A tryptophan on a β-strand, next to a loop leucine, is the most distinctive residue of this site on an ArsR family transcriptional regulator from Actinomycetes. The rest of the site includes an arginine, two lysines and a helical surface of mixed polarity. The starting design, a 70-residue minibinder, met it mainly through its third helix.

Target sequence: MSTRRGAERVGAPSSGDSHQVTGVAIGRDEAERLAVVLKALSDPTRLQLLAMIEASPDGEACVNDLTEPLELSQPTISHHLKILVTAGILARDKRGLWSWYSIVPDQLQTLRALLPGPTFLR

Starting binder sequence: MEELEERFAKAFKEAAKKHGTSEAILADAKAFIAELVREHGLSPKDEKNLLQIAYDLLMDWEDENGISPQ

This is the structural model for those sequences.
């Protein structure tokens, strides 16, 4: 009712459009999907794993190359990699008996938009 | 060592049929790795590799059975 005529009662600007949150909002489904990704990223070990994989030759790394530098146990590393795969951030490619991990290409753009720090993405 | 890794992978898949939990499957796999280490005199490197294969295969089993990480 910023339509208060003469007295600005009708559709008052402050109660009308000028004080409303803009209609440029992320949709509910997209917000939920983004929240899943952000929750998976909310861990220092997982951020380190992502940085290591992105910096690896051809943007991929074998699981064996990921365990030693972080000085964490094999089950700990496997657990974090599983979380990242389940969230759709990493792709797991089994070559023989060994798994190779790469960042899903669509997620690279999302990660760069969310985490523009020079350490992670230059 | 490649033949032994393939033998272990087959044994892992048989153990997975017997158990309904990740913990039970992994316990069986670890016991079998220990037996292989003793039987074949495996190096620590070879043992570590077998254990990593077990974790990879466990991940496959969990995906096939709809088990999510915590």
């Amino acid at each position: 009712m910023s339509t208060r005529r003469g007295a600005e009662r009708v559709g008052a600007p402050s109660s009308g459009d000028s004080h409303q949150v803009t209609g440029v909002a992320i949709g509910r489904d997209e917000a939920e999907r983004l929240a899943v990704v952000l929750k998976a990223l909310s861990d220092p070990t997982r951020l380190q794993l992502l940085a290591m994989i992105e910096a690896s030759p051809d943007g991929e790394a074998c699981v064996n190359d990921l365990t030693e530098p972080l000085e964490l146990s094999q089950p700990t590393i496997s657990h974090h990699l599983k979380i990242l795969v389940t969230a759709g951030i990493l792709a797991r490619d089994k070559r023989g008996l060994w798994s190779w991990y790469s960042i899903v290409p669509d997620q690279l753009q999302t990660l760069r938009a969310l985490l523009p720090g020079p350490t992670f993405l230059r | 060592m490649e033949e032994l890794e393939e033998r272990f992978a087959k044994a892992f898949k048989e153990a997975a049929k017997k158990h309904g939990t990740s913990e039970a499957i992994l316990a069986d796999a670890k016991a079998f790795i220990a037996e292989l280490v003793r039987e074949h005199g495996l190096s620590p490197k070879d043992e570590k590799n077998l254990l990593q294969i077990a974790y990879d295969l466990l991940m496959d089993w969990e995906d096939e059975n709809g088990i999510s990480p915590q």

All structures and binding changes were predicted computationally, and none was confirmed by measurement. Each design was made from the best binder so far, called the template, and every substitution was in the binder.

## Design 1: E6Y+Q52H+D60Y

In helix 1, E6 only grazed target L97. In helix 3, Q52 lay against target V63 and W98 and hydrogen-bonded to Q74, while D60 formed salt bridges with target R92 and K94. E6Y+Q52H+D60Y was worth a look, because it greatly impaired predicted binding. No reliable pose emerged. Losing the salt bridges was a plausible cause, but the three effects could not be separated.

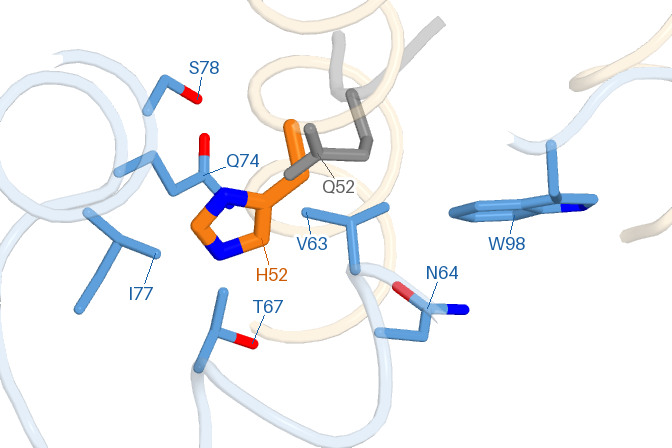
Q52H near target V63, Q74 and W98, with the old side chain gray, the new one orange and target residues blue. Each close-up shows one of several predicted models, with close polar atoms joined by dashes; the description keeps to bonds found in a majority of the models.

## Design 2: D56N

D56, in helix 3, hydrogen-bonded to the side chain and backbone of target S99, and through its own backbone to R92. The takeaway for D56N was that predicted binding improved, and this design became the template. N56 kept the R92 bond and exchanged the S99 bonds for one to the backbone of target L97. An amide can donate a hydrogen bond to a backbone carbonyl, which a charged carboxylate cannot, and this probably suited the loop.

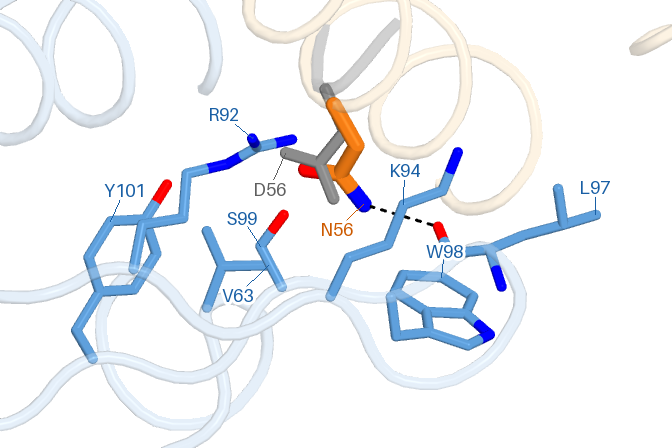
D56N among target R92, L97 and S99.

## Design 3: N49D

N49, early in helix 3, rested against target W98. For N49D, relative to the template, computed binding persisted unchanged, and the substitution was not kept. D49 touched the same ring, and binder A9 gained a contact with target L97. The two side chains are similar in size, and the position seemed indifferent to the added charge.

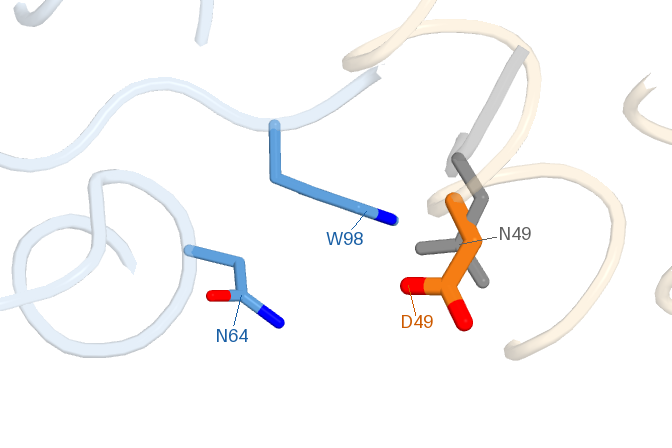
N49D beside target N64 and W98.

## Design 4: I53Q

I53, one helical turn along, packed against target L97 and W98. It would seem that I53Q left predicted affinity much lower. The binder could no longer be placed with confidence. A polar amide was probably a poor replacement for a branched hydrocarbon facing two nonpolar side chains.

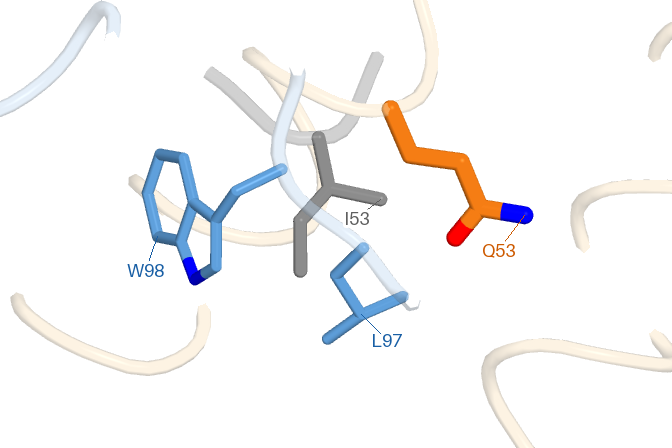
I53Q beside target L97 and W98.

## Design 5: Y55W

Y55, in helix 3, touched Q74, P75 and S78 on a target helix. Y55W deserved attention, because it sharply weakened modelled binding. W55 retained P75 and S78 but lost Q74, and the hydrogen bond from binder Q52 to target Q74 gave way to simple packing. The larger indole apparently fitted this surface badly and disturbed its neighbor.

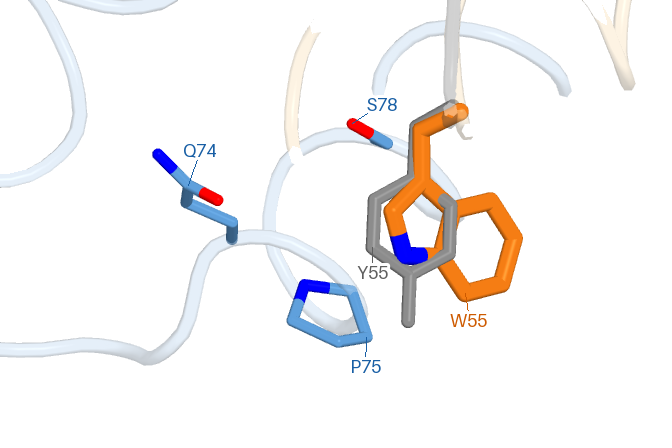
Y55W against target Q74, P75 and S78.

## Design 6: I53M+E62I

I53 lay against target L97 and W98, while E62, late in helix 3, formed a salt bridge with target K82. The upshot of I53M+E62I was that predicted binding deteriorated severely. With no dependable pose, the cause remained open: flexible methionine may have packed less well, the salt bridge may have been missed, or both.

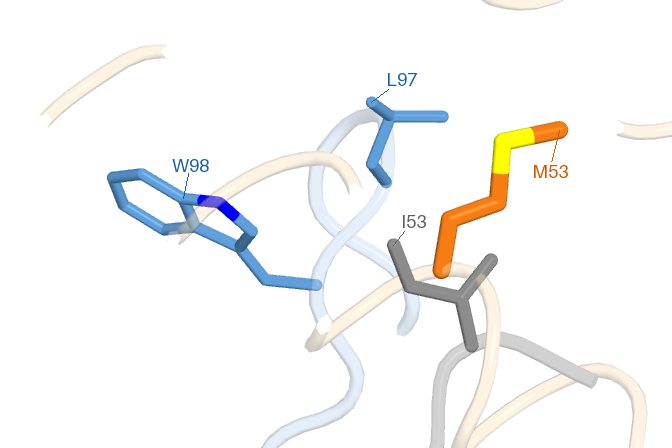
I53M beside target L97 and W98.

## Design 7: N49D+Q52E

N49 touched target W98, and Q52 sat against target V63 and W98 with a hydrogen bond to Q74. For N49D+Q52E, relative to the template, predicted binding improved, and both substitutions were carried forward.

D49 still touched W98. E52 kept the old packing and hydrogen-bonded to the backbone of target V63 and N64 and to the N64 side chain, while its own backbone bonded to Q74. Binder A9, K48 and N56 gained contacts with target L97, N64 and S99, respectively, although binder Y55 lost target S78. Since N49D alone had been neutral, Q52E was the likely source of the gain. Backbone NH groups at the start of a helix lack partners within it, making a natural site for a carboxylate.

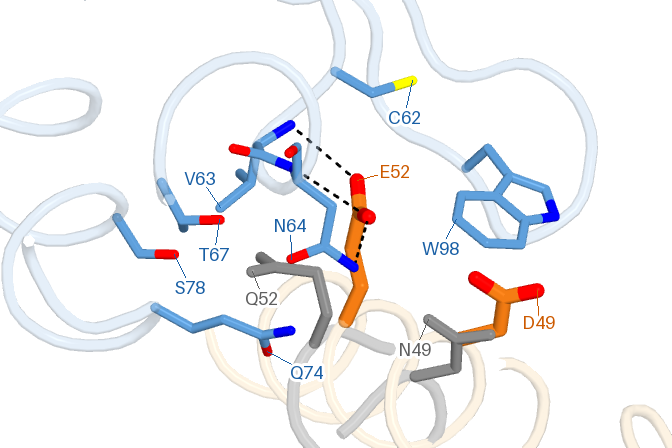
Q52E and N49D near target V63, N64, Q74 and W98.

## Design 8: I53V+M59F

I53 contacted target L97 and W98, and M59, in helix 3, lay against target K82 and R92. I53V+M59F appeared to leave computed affinity about where it was, so the template stood. V53 kept both contacts, and F59 added target V85, but binder E52 lost its backbone bond to target Q74. Small gains and losses may have cancelled.

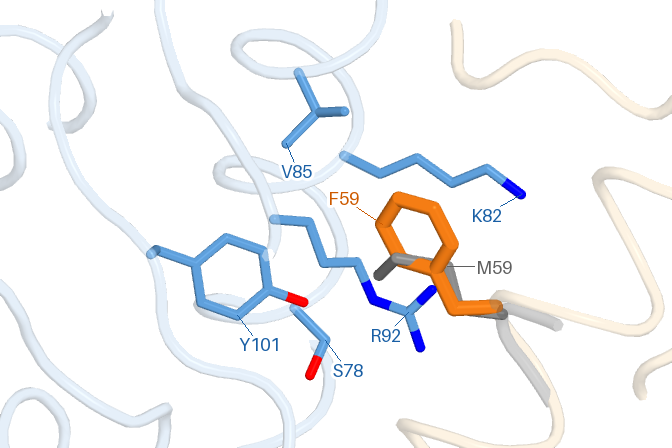
M59F among target K82, V85 and R92.

## Design 9: D46E+Y55I+M59F

D46, near the start of helix 3, had no lasting target contact. Y55 touched target Q74 and P75, and M59 touched target K82 and R92. D46E+Y55I+M59F merited a look, because it improved predicted binding, and it became the template.

E46 remained uninvolved. I55 reached target V63, Q74, P75 and S78, F59 again added V85, and binder L26 in helix 2 met target P75. In exchange, binder K48 lost target N64, I53 lost W98, and E52 lost its backbone bond to Q74. The compact isoleucine may have let the helices nest more closely, though no design tested it alone.

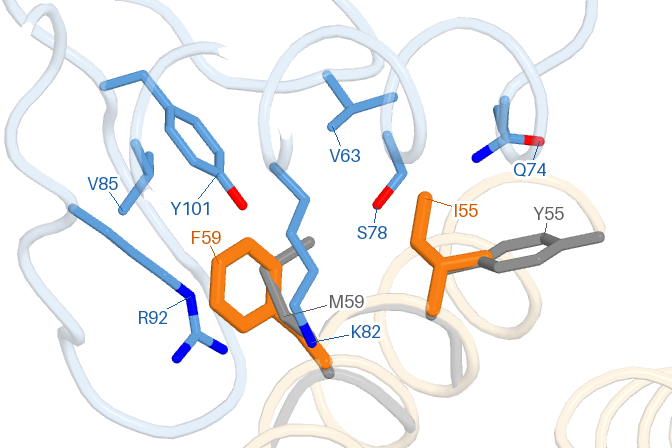
M59F and Y55I near target V63, Q74, S78, K82 and V85.

## Design 10: K30Y+L51F+P69N

K30 in helix 2 brushed target P75, L51 in helix 3 touched target Q74, and P69 in the terminal loop rested on target K82 and I83. The takeaway for K30Y+L51F+P69N was a steep fall in predicted binding. Both new rings contacted P75, with F51 also keeping Q74, while N69 touched target T86 and bonded to its backbone. The pose shifted, separating binder A9, L26 and D49 from target L97, P75 and W98. Extra bulk near P75 may have levered the binder out of position.

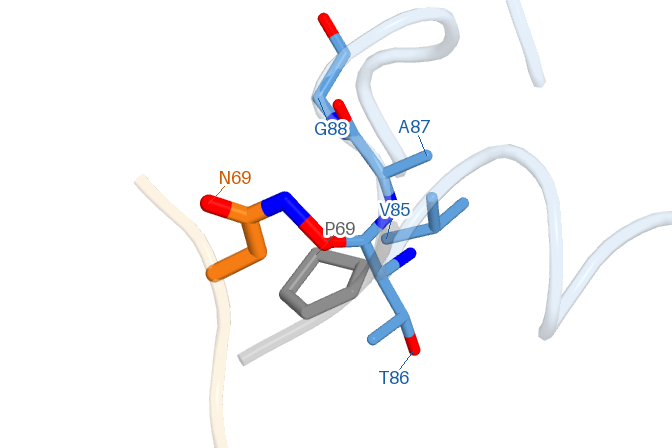
P69N near target V85 and T86, with the old binder laid onto the new pose.

## Design 11: D60Q

D60 paired with the positive charges of target R92 and K94. For D60Q, relative to the template, modelled binding deteriorated. Q60 made only a hydrogen bond to K94, which suggested that a neutral amide could not replace the carboxylate at this basic patch.

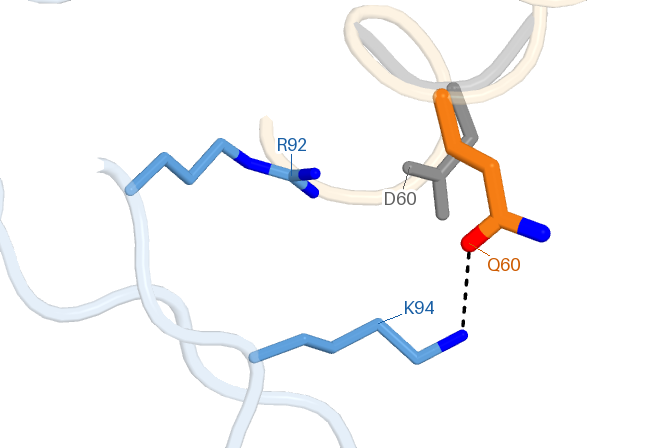
D60Q beside target R92 and K94.

## Design 12: E5P+E52K+F59I

E5 in helix 1 skimmed target L97 and W98. E52 bonded to the backbone of target V63 and N64, and F59 covered target K82, V85 and R92. It would seem that E5P+E52K+F59I left predicted affinity far lower. No trustworthy pose was found, and each substitution was suspect: proline can disrupt a helix, lysine's ammonium group cannot accept hydrogen bonds, and isoleucine has less reach than phenylalanine.

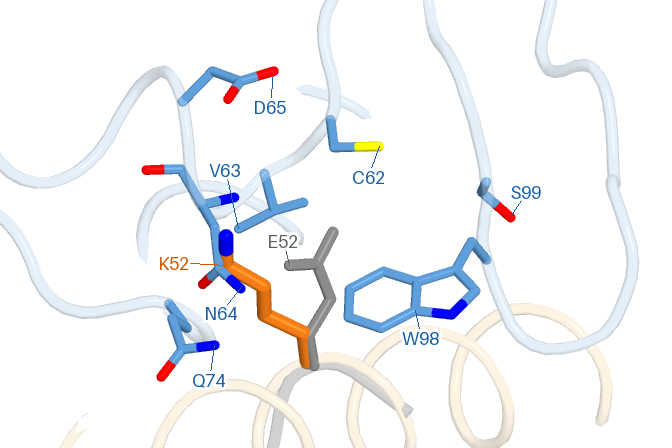
E52K near target V63, N64 and W98, with the variant laid onto the template's pose.

## Design 13: E52M+D63A

E52 engaged the backbone of target V63 and N64, while D63, late in helix 3, formed a salt bridge with target K82. E52M+D63A was instructive, because it greatly impaired computed binding. M52 lay against target V63, Q74 and W98 without hydrogen bonds, and A63 made no steady contact. Some nearby packing also disappeared, including binder L26 on target P75. Nonpolar contact apparently could not repay the combined loss of polar interactions.

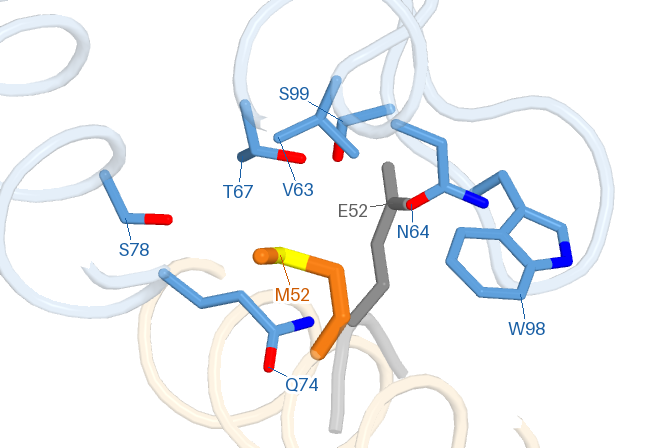
E52M among target V63, N64, Q74 and W98.

## Design 14: E52N+N56S+P69E

E52 held the backbone of target V63 and N64, N56 bonded to target R92 and L97 and touched W98, and P69 met target K82 and I83. The lesson of E52N+N56S+P69E was that predicted binding deteriorated sharply. N52 touched N64 and W98 without the backbone bonds, S56 bonded to target R92 and S99 but not L97, and E69 found no stable partner. Asparagine was perhaps too short at position 52, although all three substitutions gave up contacts.

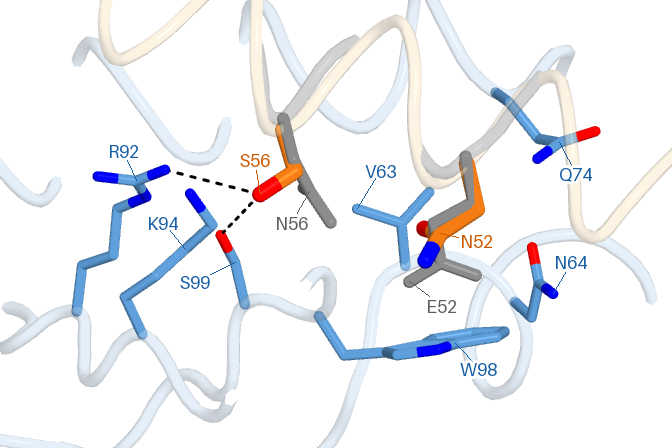
E52N and N56S near target N64, R92, W98 and S99.

## Design 15: A9D+D49L

A9 in helix 1 touched target L97, and D49 touched target W98. For A9D+D49L, relative to the template, expected binding fell a long way. L49 still met W98, but D9 lost L97. Placing a charge against leucine was a plausible cause, though a cost from L49 could not be excluded.

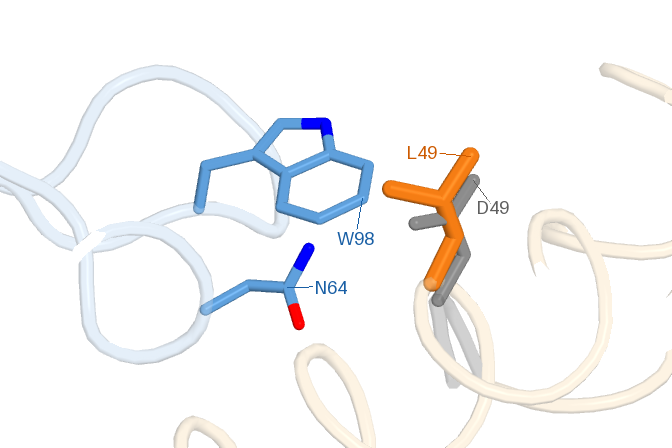
D49L beside target N64 and W98.

## Design 16: E35K+L51K

E35 in helix 2 had no regular target partner, and L51 leaned on target Q74. E35K+L51K seemed to leave predicted affinity where it was, and neither substitution was kept. K35 stayed uninvolved and K51 only grazed Q74. Binder I55 lost target V63 and S78, while binder K48, I53 and I67 gained contacts with target N64, W98 and K82, perhaps in compensation.

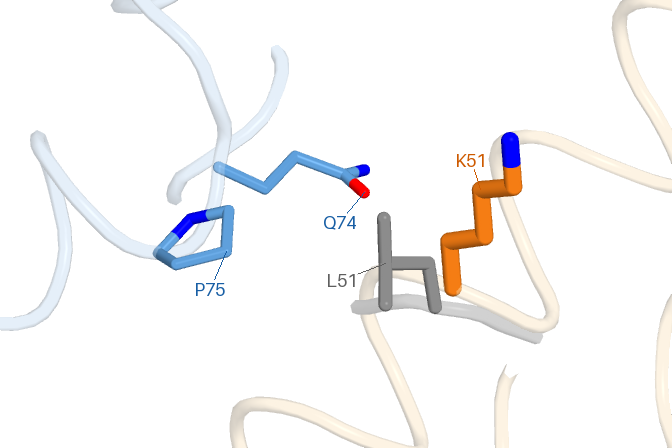
L51K beside target Q74 and P75.

## Design 17: E52N+E62M

E52 bonded to the backbone of target V63 and N64, and E62 paired with target K82. E52N+E62M repaid examination, because it severely weakened modelled binding. N52 touched target N64 and W98, and M62 touched K82, but the hydrogen bonds and salt bridge were gone. Staying in contact was probably not enough without the matching chemistry.

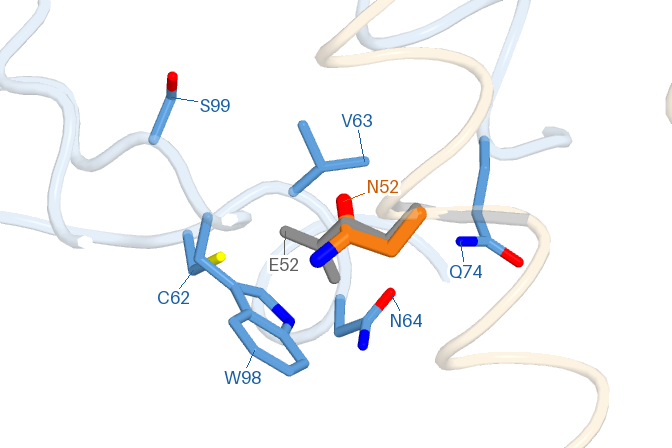
E52N near target V63, N64 and W98.

## Design 18: I55F+F59M

I55 contacted target V63, Q74, P75 and S78, and F59 contacted target K82, V85 and R92. The takeaway for I55F+F59M was that predicted binding deteriorated. F55 retained only P75 and S78, M59 lost V85, and binder L26 parted from target P75. The pair largely undid the packing gained in design 9, which probably explained the decline.

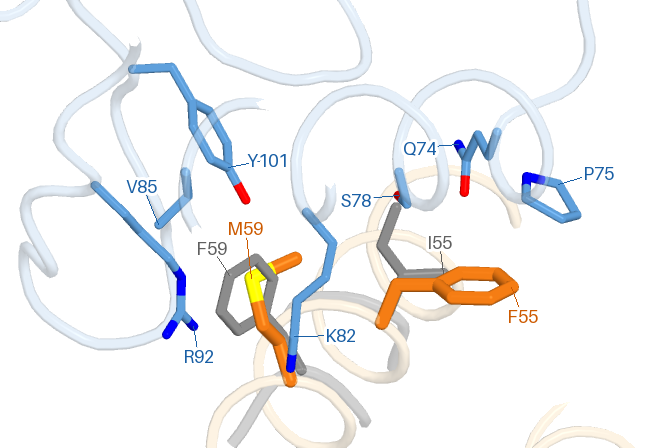
F59M and I55F near target P75, S78, K82, V85 and R92.

## The resulting binder

Design 9 was the best overall. It carried D46E+N49D+Q52E+Y55I+N56 in helix 3 together with M59F, the N56 having come from design 2. Its interface was confidently modelled, and its predicted binding was far better than that of the start.

Final binder sequence: MEELEERFAKAFKEAAKKHGTSEAILADAKAFIAELVREHGLSPKEEKDLLEIAINLLFDWEDENGISPQ

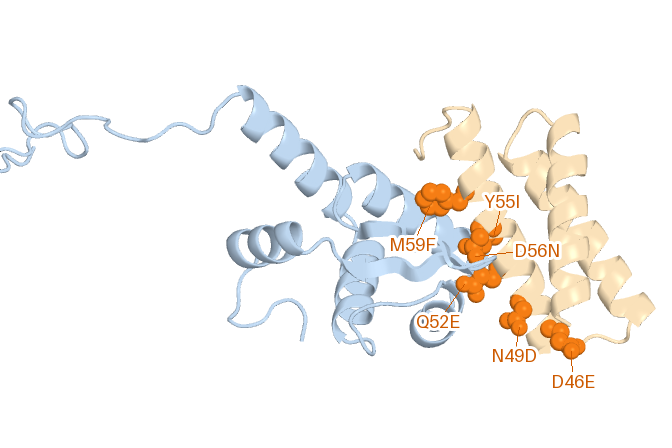
The final complex, with the target pale blue, the binder pale orange and side chains that differ from the start as orange spheres.

## What the target wants

The predictions favored an interface carried by binder helix 3, with polar groups matched to the target backbone: glutamate at 52 for target V63 and N64, and asparagine at 56 for target L97. They also favored a carboxylate at 60 facing target R92 and K94. Acids at 62 and 63 facing target K82 looked worth keeping, although these were only ever replaced alongside other residues.

For packing, the predictions favored isoleucine at 55 together with phenylalanine at 59, spanning the target helix from Q74 to V85. Target L97 was best served by a branched nonpolar residue at 53 and, less certainly, alanine at 9. Binder positions 35 and 46 seemed permissive, 49 accepted asparagine or aspartate, and 51 tolerated lysine.

The clearest things to avoid were tryptophan at 55, glutamine at 53 and loss of the charge at 60. Every design that replaced E52 was also predicted to bind far more weakly, as was the one that added rings near target P75 while removing binder P69.